Biochemist: The target is a myosin motor domain-containing protein.

Target sequence: MSSDAEMAVFGPAAPFLRKPEKERIEAQNRPFDAKNACYCHDPKELYVKGMIKSRESGKVNVDTIGGKSVTVKDDQVFPMNPPKFDKIEDMAMMTHLNEASVLYNLKERYSAWMIYTYSGLFCVTVNPYKWLPVYNSEVVNGYRGKKRQEAPPHIFSISDNAYQFMLTGK

Starting minibinder sequence: SPYSKLPKDYLDDLGDTYKELYQAAEDNPDDGKLFKQYVDRIQDIQDDYLFNNHTKEETMEFFEQ

This is the structural model for those sequences.
């Protein structure tokens, strides 16, 4: 992916557009239990991460992040993506694409003040209900002429990429 | 290109917005309120395409691509 240095073009907007390079690299090396790592439905948080501990008669015993143990129905537990997908910029690239993985990703990105996330050709925006330093000419110029993969998610990219397609057919 | 599957009027609206946005960045670089208006406009164009012109099932298919 890109380095922190490549984000300098965005000035003060950079931390609101892309997570630090160190965080991405650390996630690539984090151990992952594909069999037992899950998202579990939660009445307050919608979905939380957890580890499946056992299964019995249509029920799943899950140790959730934060130290709670719960018993839920099979349909309230979903496979988790490996940590390299944490705060992923394009959700169409997830291995497990479902309601839990989508909402959890959007929540995690929003908690870090990254309000834009791609899903294929479209950009999902979670409204911050406040001003963020991502609506200025420096940001506009930073997206100009960049392919989707060359810059972090932003609604400006949607307009720029449509324009480039109309000029070139690509 | 996946963009070839999108309607021409949608792409034209986004392209027109791009031209205005870039010109605004040249002419009024310090007017953050103006750039927020373009943010809202691009979002509205996309939302109109996704949600006002499609069934819920069709819209979900776009997100599964």
């Amino acid at each position: 992916m890109s380095s922190d240095a490549e984000m300098a073009v965005f000035g003060p907007a950079a931390p609101f557009l892309r997570k630090p390079e160190k965080e991405r690299i650390e996630a690539q090396n984090r151990p992952f239990d594909a069999k037992n790592a899950c998202y579990c439905h939660d009445p307050k948080e919608l979905y939380v991460k957890g580890m499946i501990k056992s299964r019995e008669s249509g029920k799943v015993n899950v140790d959730t992040i934060g130290g709670k143990s719960v018993t839920v129905k099979d349909d309230q537990v979903f496979p988790m993506n490996p940590p390299k997908f944490d705060k992923i910029e394009d959700m169409a690239m997830m291995t497990h694409l479902n309601e839990a993985s989508v909402l959890y990703n959007l929540k995690e990105r929003y908690s870090a003040w990254m309000i834009y996330t791609y899903s294929g050709l479209f950009c999902v925006t979670v409204n911050p209900y406040k001003w963020l330093p991502v609506y200025n000419s420096e940001v506009v110029n930073g997206y100009r002429g960049k392919k989707r993969q060359e810059a972090p998610p932003h609604i400006f990219s949607i307009s720029d990429n449509a324009y480039q397609f109309m000029l070139t057919g690509k | 290109s996946p963009y070839s599957k999108l309607p021409k009027d949608y792409l034209d609206d986004l392209g027109d917005t791009y031209k205005e946005l870039y010109q605004a960045a040249e002419d009024n670089p310090d007017d953050g309120k103006l750039f927020k208006q373009y943010v809202d406009r691009i979002q509205d164009i996309q939302d109109d395409y996704l949600f006002n012109n499609h069934t819920k099932e069709e819209t979900m298919e776009f997100f599964e691509q």

Structural biologist: Every structure and every effect on binding discussed here is computed, not measured.

Biochemist: Is V to A at position 39 of the binder good or bad for binding?

Structural biologist: Very bad, by prediction. V39, in helix 2, sits against target Y135, I155 and F156. With alanine there is no reliable bound model, possibly because a lone methyl group cannot fill that hydrophobic patch.

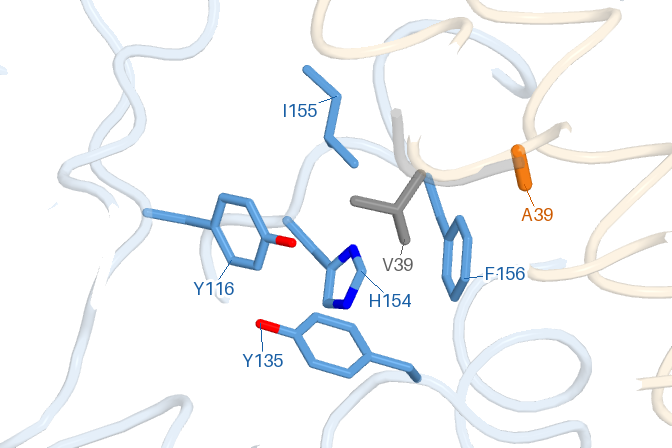
V to A at position 39, overlaid on the earlier pose, with the old side chain gray, the new one orange and target residues including Y135, I155 and F156 blue. In every panel, a dashed line is a polar contact in that particular model; the description keeps to bonds found in a majority of the models.

Biochemist: Should Q to E at position 43 keep, gain or lose binding?

Structural biologist: It is expected to lose some. Both side chains hydrogen-bond from helix 2 to target T125. Glutamate adds contact with target I155, while binder F35 leaves target V140. A charge may be costly so near hydrophobic residues.

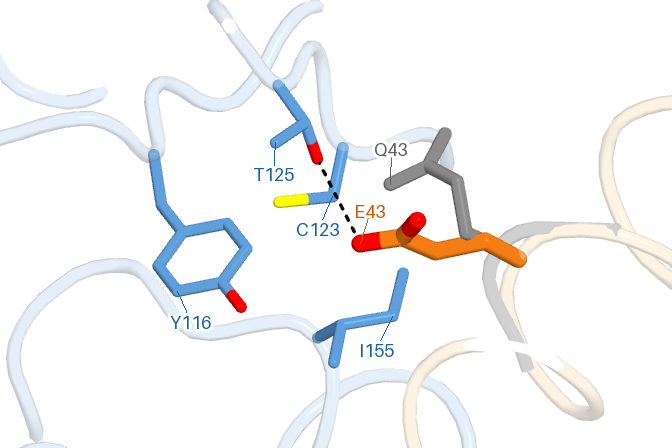
Q to E at position 43, with target T125 and I155.

Biochemist: Is Y to M at position 3 an upgrade over the current lead?

Structural biologist: No, a large predicted downgrade. Y3, in the opening loop, touches target L121, N161, A162 and F165. Methionine loses L121, and the binder's helix 3 gives up contacts with target F122 and S119. A flexible chain may brace this region less well than a ring.

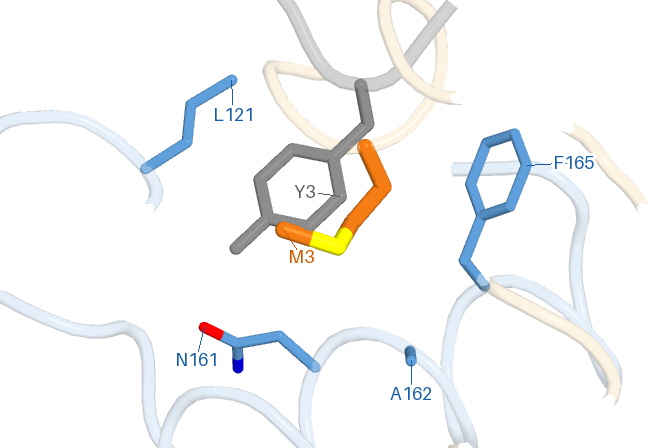
Y to M at position 3, with target L121, N161 and F165.

Biochemist: Does the variant with G to P at position 32 bind more tightly?

Structural biologist: No, about as tightly in the model. Glycine only grazes target W131 and Y135, whereas proline rests against them, and binder E26 gains a salt bridge to target R144. These additions bring no clear benefit, so glycine stays.

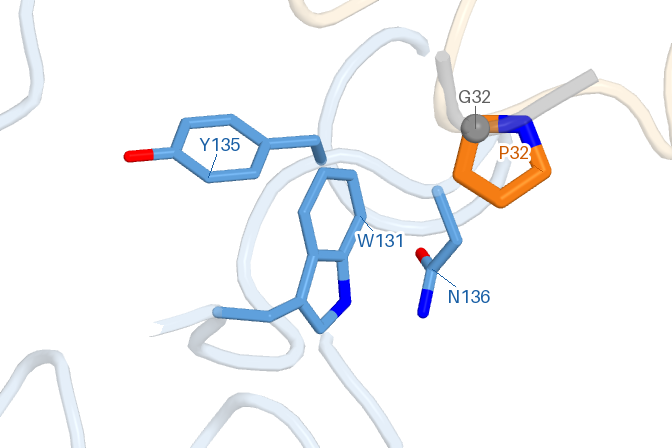
G to P at position 32, with target W131 and Y135.

Biochemist: Rate D to P at position 12 as positive, negative or null for affinity.

Structural biologist: Strongly negative, as predicted. D12 hardly reaches target M166, yet the variant has no dependable placement on the target. Proline lacks a backbone amide hydrogen and probably disrupts helix 1.

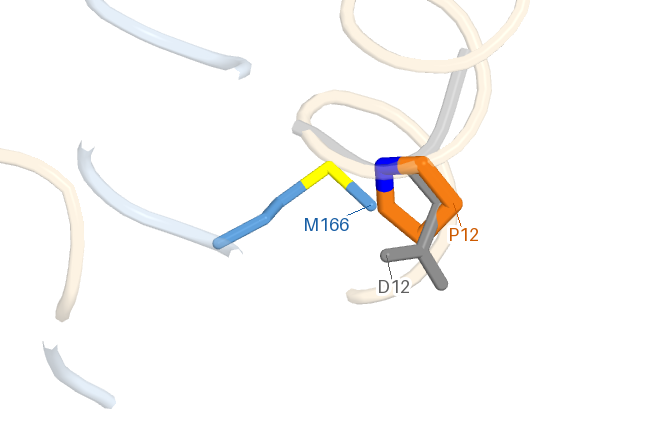
D to P at position 12, with target M166.

Biochemist: Good or bad for binding: Y to V at position 18?

Structural biologist: Bad, the prediction says. Y18, in helix 1, touches target S159, D160 and Y163 and hydrogen-bonds to D160. Valine keeps only S159 and Y163, and binder E64 comes near the like-charged target E99. Valine's branching next to the backbone may also suit the helix poorly.

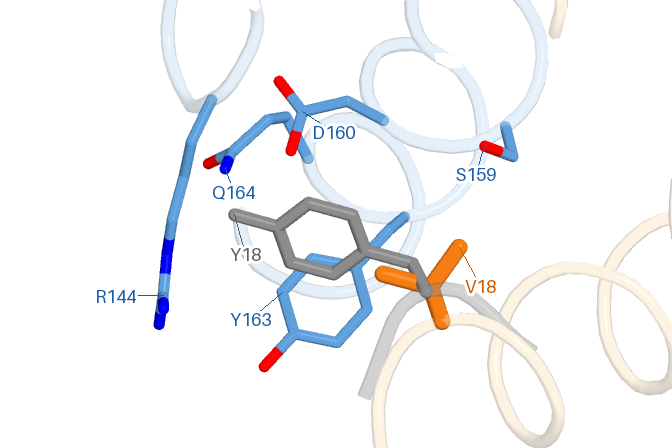
Y to V at position 18, with target S159, D160 and Y163.

Biochemist: Is L to Q at position 14 expected to keep, gain or lose binding?

Structural biologist: It is expected to lose a great deal. L14, in helix 1, lies against target I158 and A162, and the variant yields no trustworthy complex. Burying a polar amide on that nonpolar surface is the likely problem.

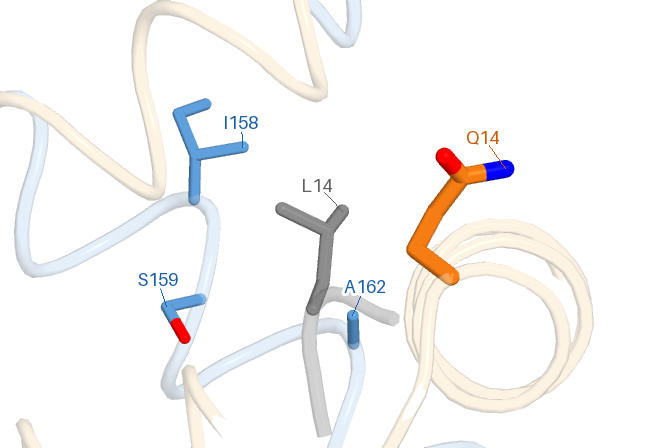
L to Q at position 14, overlaid on the earlier pose, with target I158 and A162.

Biochemist: Is F to L at position 62 an upgrade?

Structural biologist: Yes, a large predicted upgrade, and this variant becomes the current lead. Either residue contacts target F122 from helix 3, but now binder F63 also reaches F122, and binder E64 meets target L97. The smaller leucine may let the helix settle more snugly.

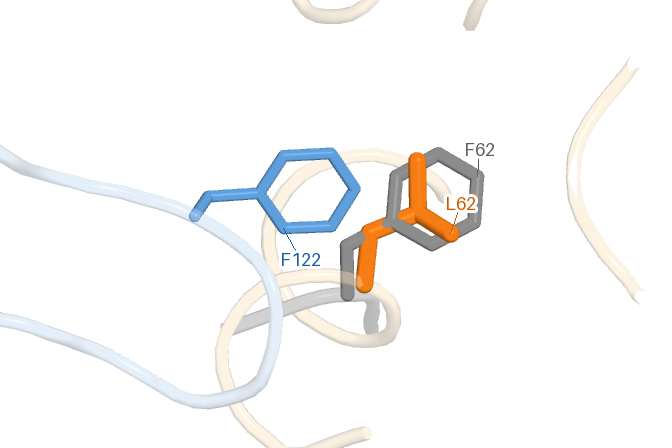
F to L at position 62, with target F122.

Biochemist: Does Y to A at position 18 make the current lead bind more tightly?

Structural biologist: Yes, more tightly by prediction, and the edit is carried forward. Alanine keeps target S159 and Y163 but loses D160. Binder Y22 takes over, moving its hydrogen bond from target R144 to D160 and touching V140, while binder Y3 gains a hydrogen bond to target N161. Unlike valine, alanine favors helices and may leave Y22 room to shift.

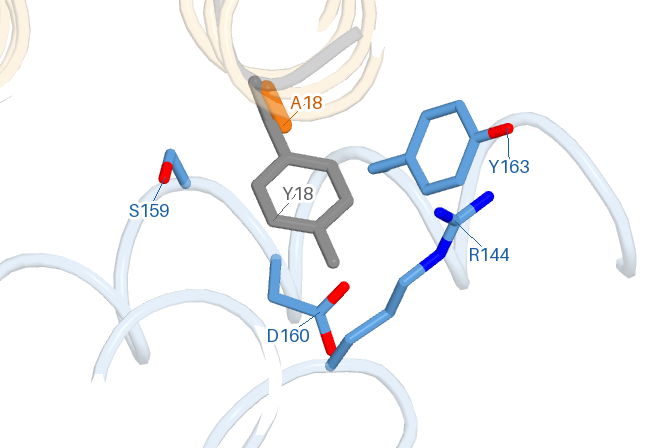
Y to A at position 18, with target R144, S159, D160 and Y163.

Biochemist: Is A to V at position 25 positive, negative or null for affinity?

Structural biologist: Null, as computed. A25, in helix 1, only brushes target S137 and V140. Valine makes fuller contact with both, to no evident advantage, so alanine stays.

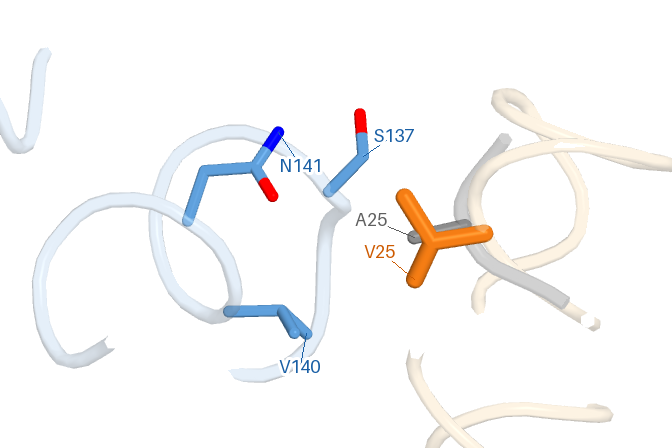
A to V at position 25, with target S137 and V140.

Biochemist: On the current lead, is V to A at position 39 good or bad?

Structural biologist: Predicted to be very bad again. Valine still rests on target Y135, I155 and F156, and alanine leaves the binding arrangement uncertain. The gains elsewhere apparently cannot replace this anchor.

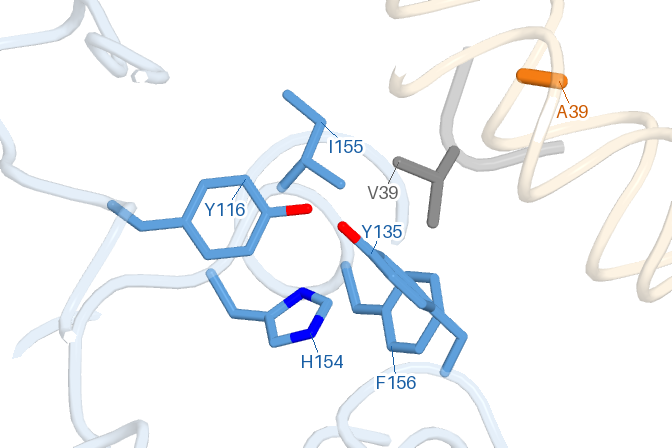
V to A at position 39, with target Y135, I155 and F156.

Biochemist: Would Q to V at position 46 keep, gain or lose binding?

Structural biologist: A heavy loss is expected. Q46 reaches from helix 2 to touch target F122 and hydrogen-bond to the backbone of target C123. Valine does neither and merely skims target I155 and I158, suggesting that length and a polar tip matter here.

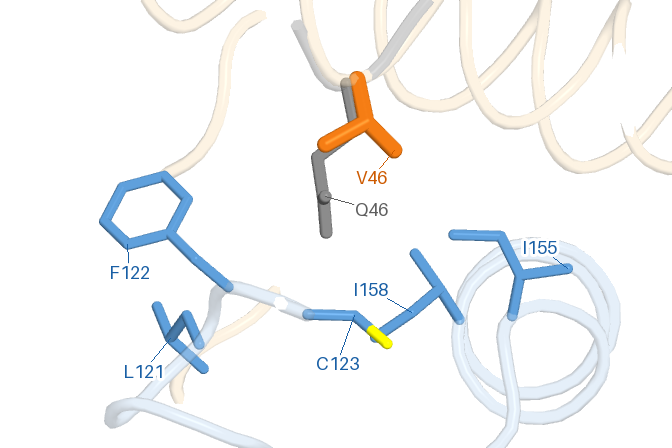
Q to V at position 46, with target F122, C123, I155 and I158.

Biochemist: Is Y to F at position 3 an upgrade?

Structural biologist: No, a sideways move in the model, so tyrosine stays. Phenylalanine loses the hydrogen bonds to target R148 and N161, still touches L121 and N161, and trades F165 for A162. Taken with methionine's result, this suggests the ring matters more than the hydroxyl.

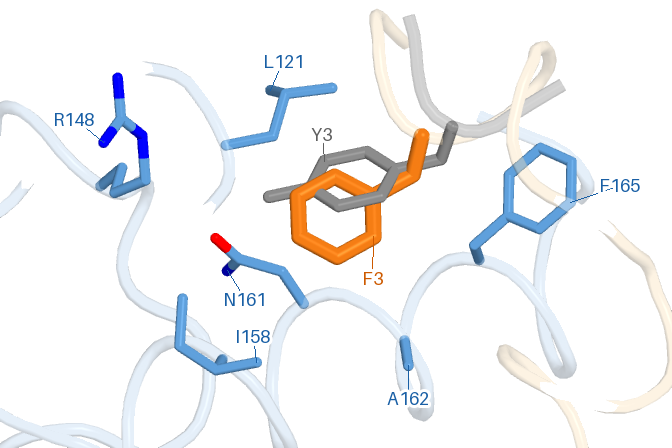
Y to F at position 3, with target L121, R148, N161 and A162.

Biochemist: Does the variant with P to Q at position 29 bind more tightly?

Structural biologist: No, it is predicted to bind about as tightly and is not kept. This loop residue already hydrogen-bonds through its backbone to target S137. Glutamine adds further bonds to that serine, which may simply replace bonds to water.

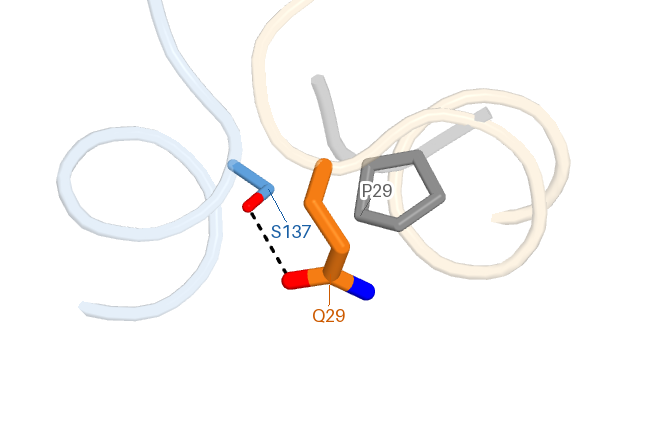
P to Q at position 29, with target S137.

Biochemist: How does L to Y at position 11 rate for affinity: positive, negative or null?

Structural biologist: Sharply negative, by prediction. L11, in helix 1, fits against target A162 and F165. With tyrosine no convincing complex emerges, perhaps because the larger, polar-tipped ring does not fit.

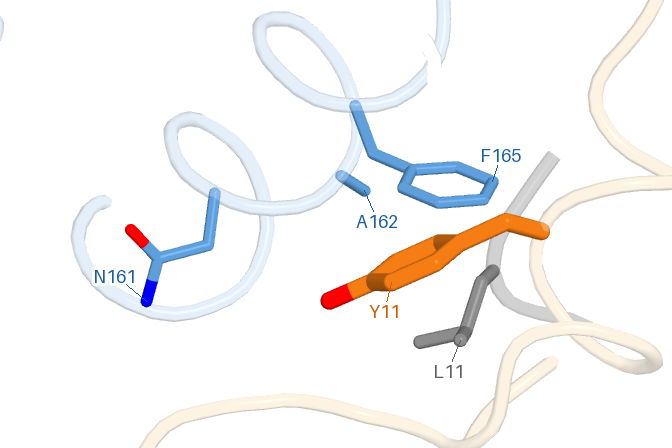
L to Y at position 11, with target A162 and F165.

Biochemist: Is S to N at position 1 good or bad for binding?

Structural biologist: Neither, as modelled, so serine stays. Both touch target F165 and K170 from the chain's tip. Binder Y3 loses its hydrogen bond to target R148 at no apparent cost.

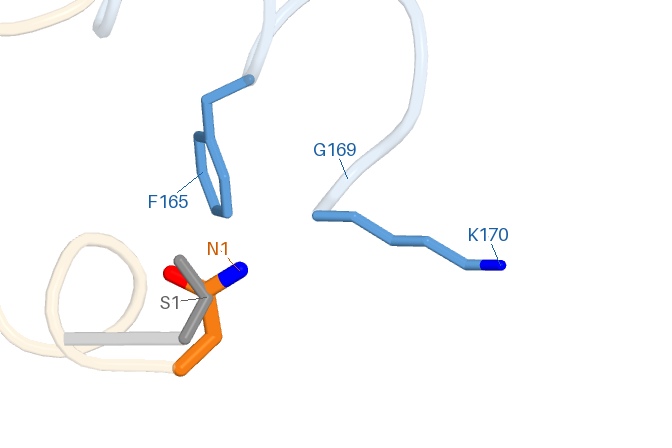
S to N at position 1, with target F165 and K170.

Biochemist: Should A to I at position 18 keep, gain or lose binding?

Structural biologist: It is expected to lose some. Isoleucine touches target S159 and Y163 just as alanine does, but binder L14 loses packing against target I158, and binder Y22 against target D160. The hydrogen bond from binder Y3 to target R148 also goes. As with valine, branching near the backbone may strain the helix or crowd its neighbors.

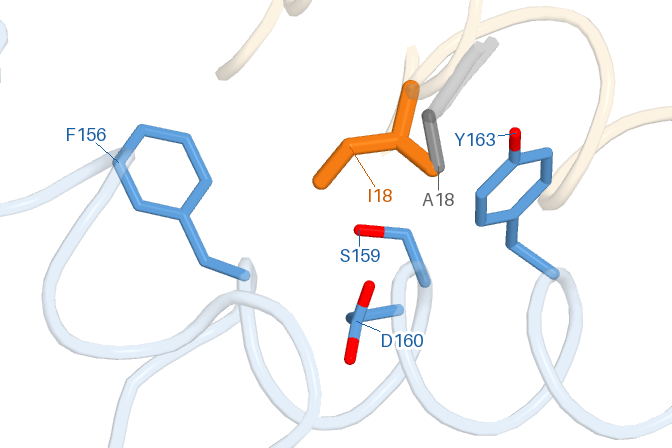
A to I at position 18, with target S159, D160 and Y163.

Biochemist: Which variant is best overall?

Structural biologist: The one combining F to L at position 62 with Y to A at position 18, which is predicted to bind far better than the start.

Its sequence: SPYSKLPKDYLDDLGDTAKELYQAAEDNPDDGKLFKQYVDRIQDIQDDYLFNNHTKEETMELFEQ

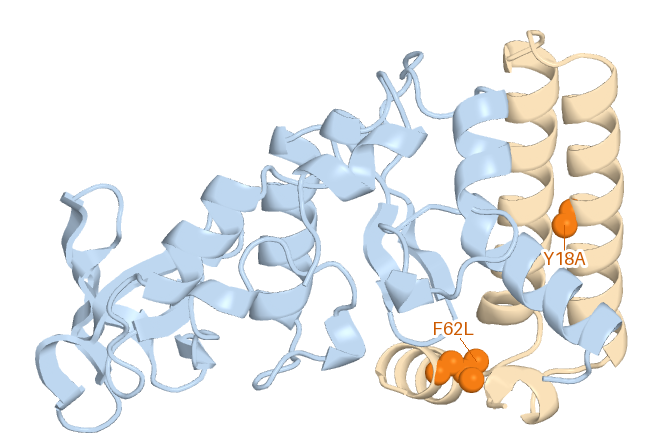
The final complex, with the target pale blue, the binder pale orange and binder A18 and L62 as orange spheres.

Biochemist: What does this target want from a binder?

Structural biologist: The predictions favor closely fitted hydrophobic side chains: binder V39 on target Y135, I155 and F156, binder L14 on target I158 and A162, and binder L11 on target A162 and F165. They also favor an aromatic ring at binder position 3, a glutamine at 46 that reaches the backbone of target C123, and neutral glutamine over glutamate at 43. Leucine at 62 and alanine at 18 do best among those tried, apparently by helping their neighbors engage.

They argue against shrinking binder position 39, making 14 polar, putting tyrosine at 11, using valine or isoleucine at 18, or placing proline at 12 in helix 1. Extra contacts at 25, 29 and 32 bring no clear predicted gain.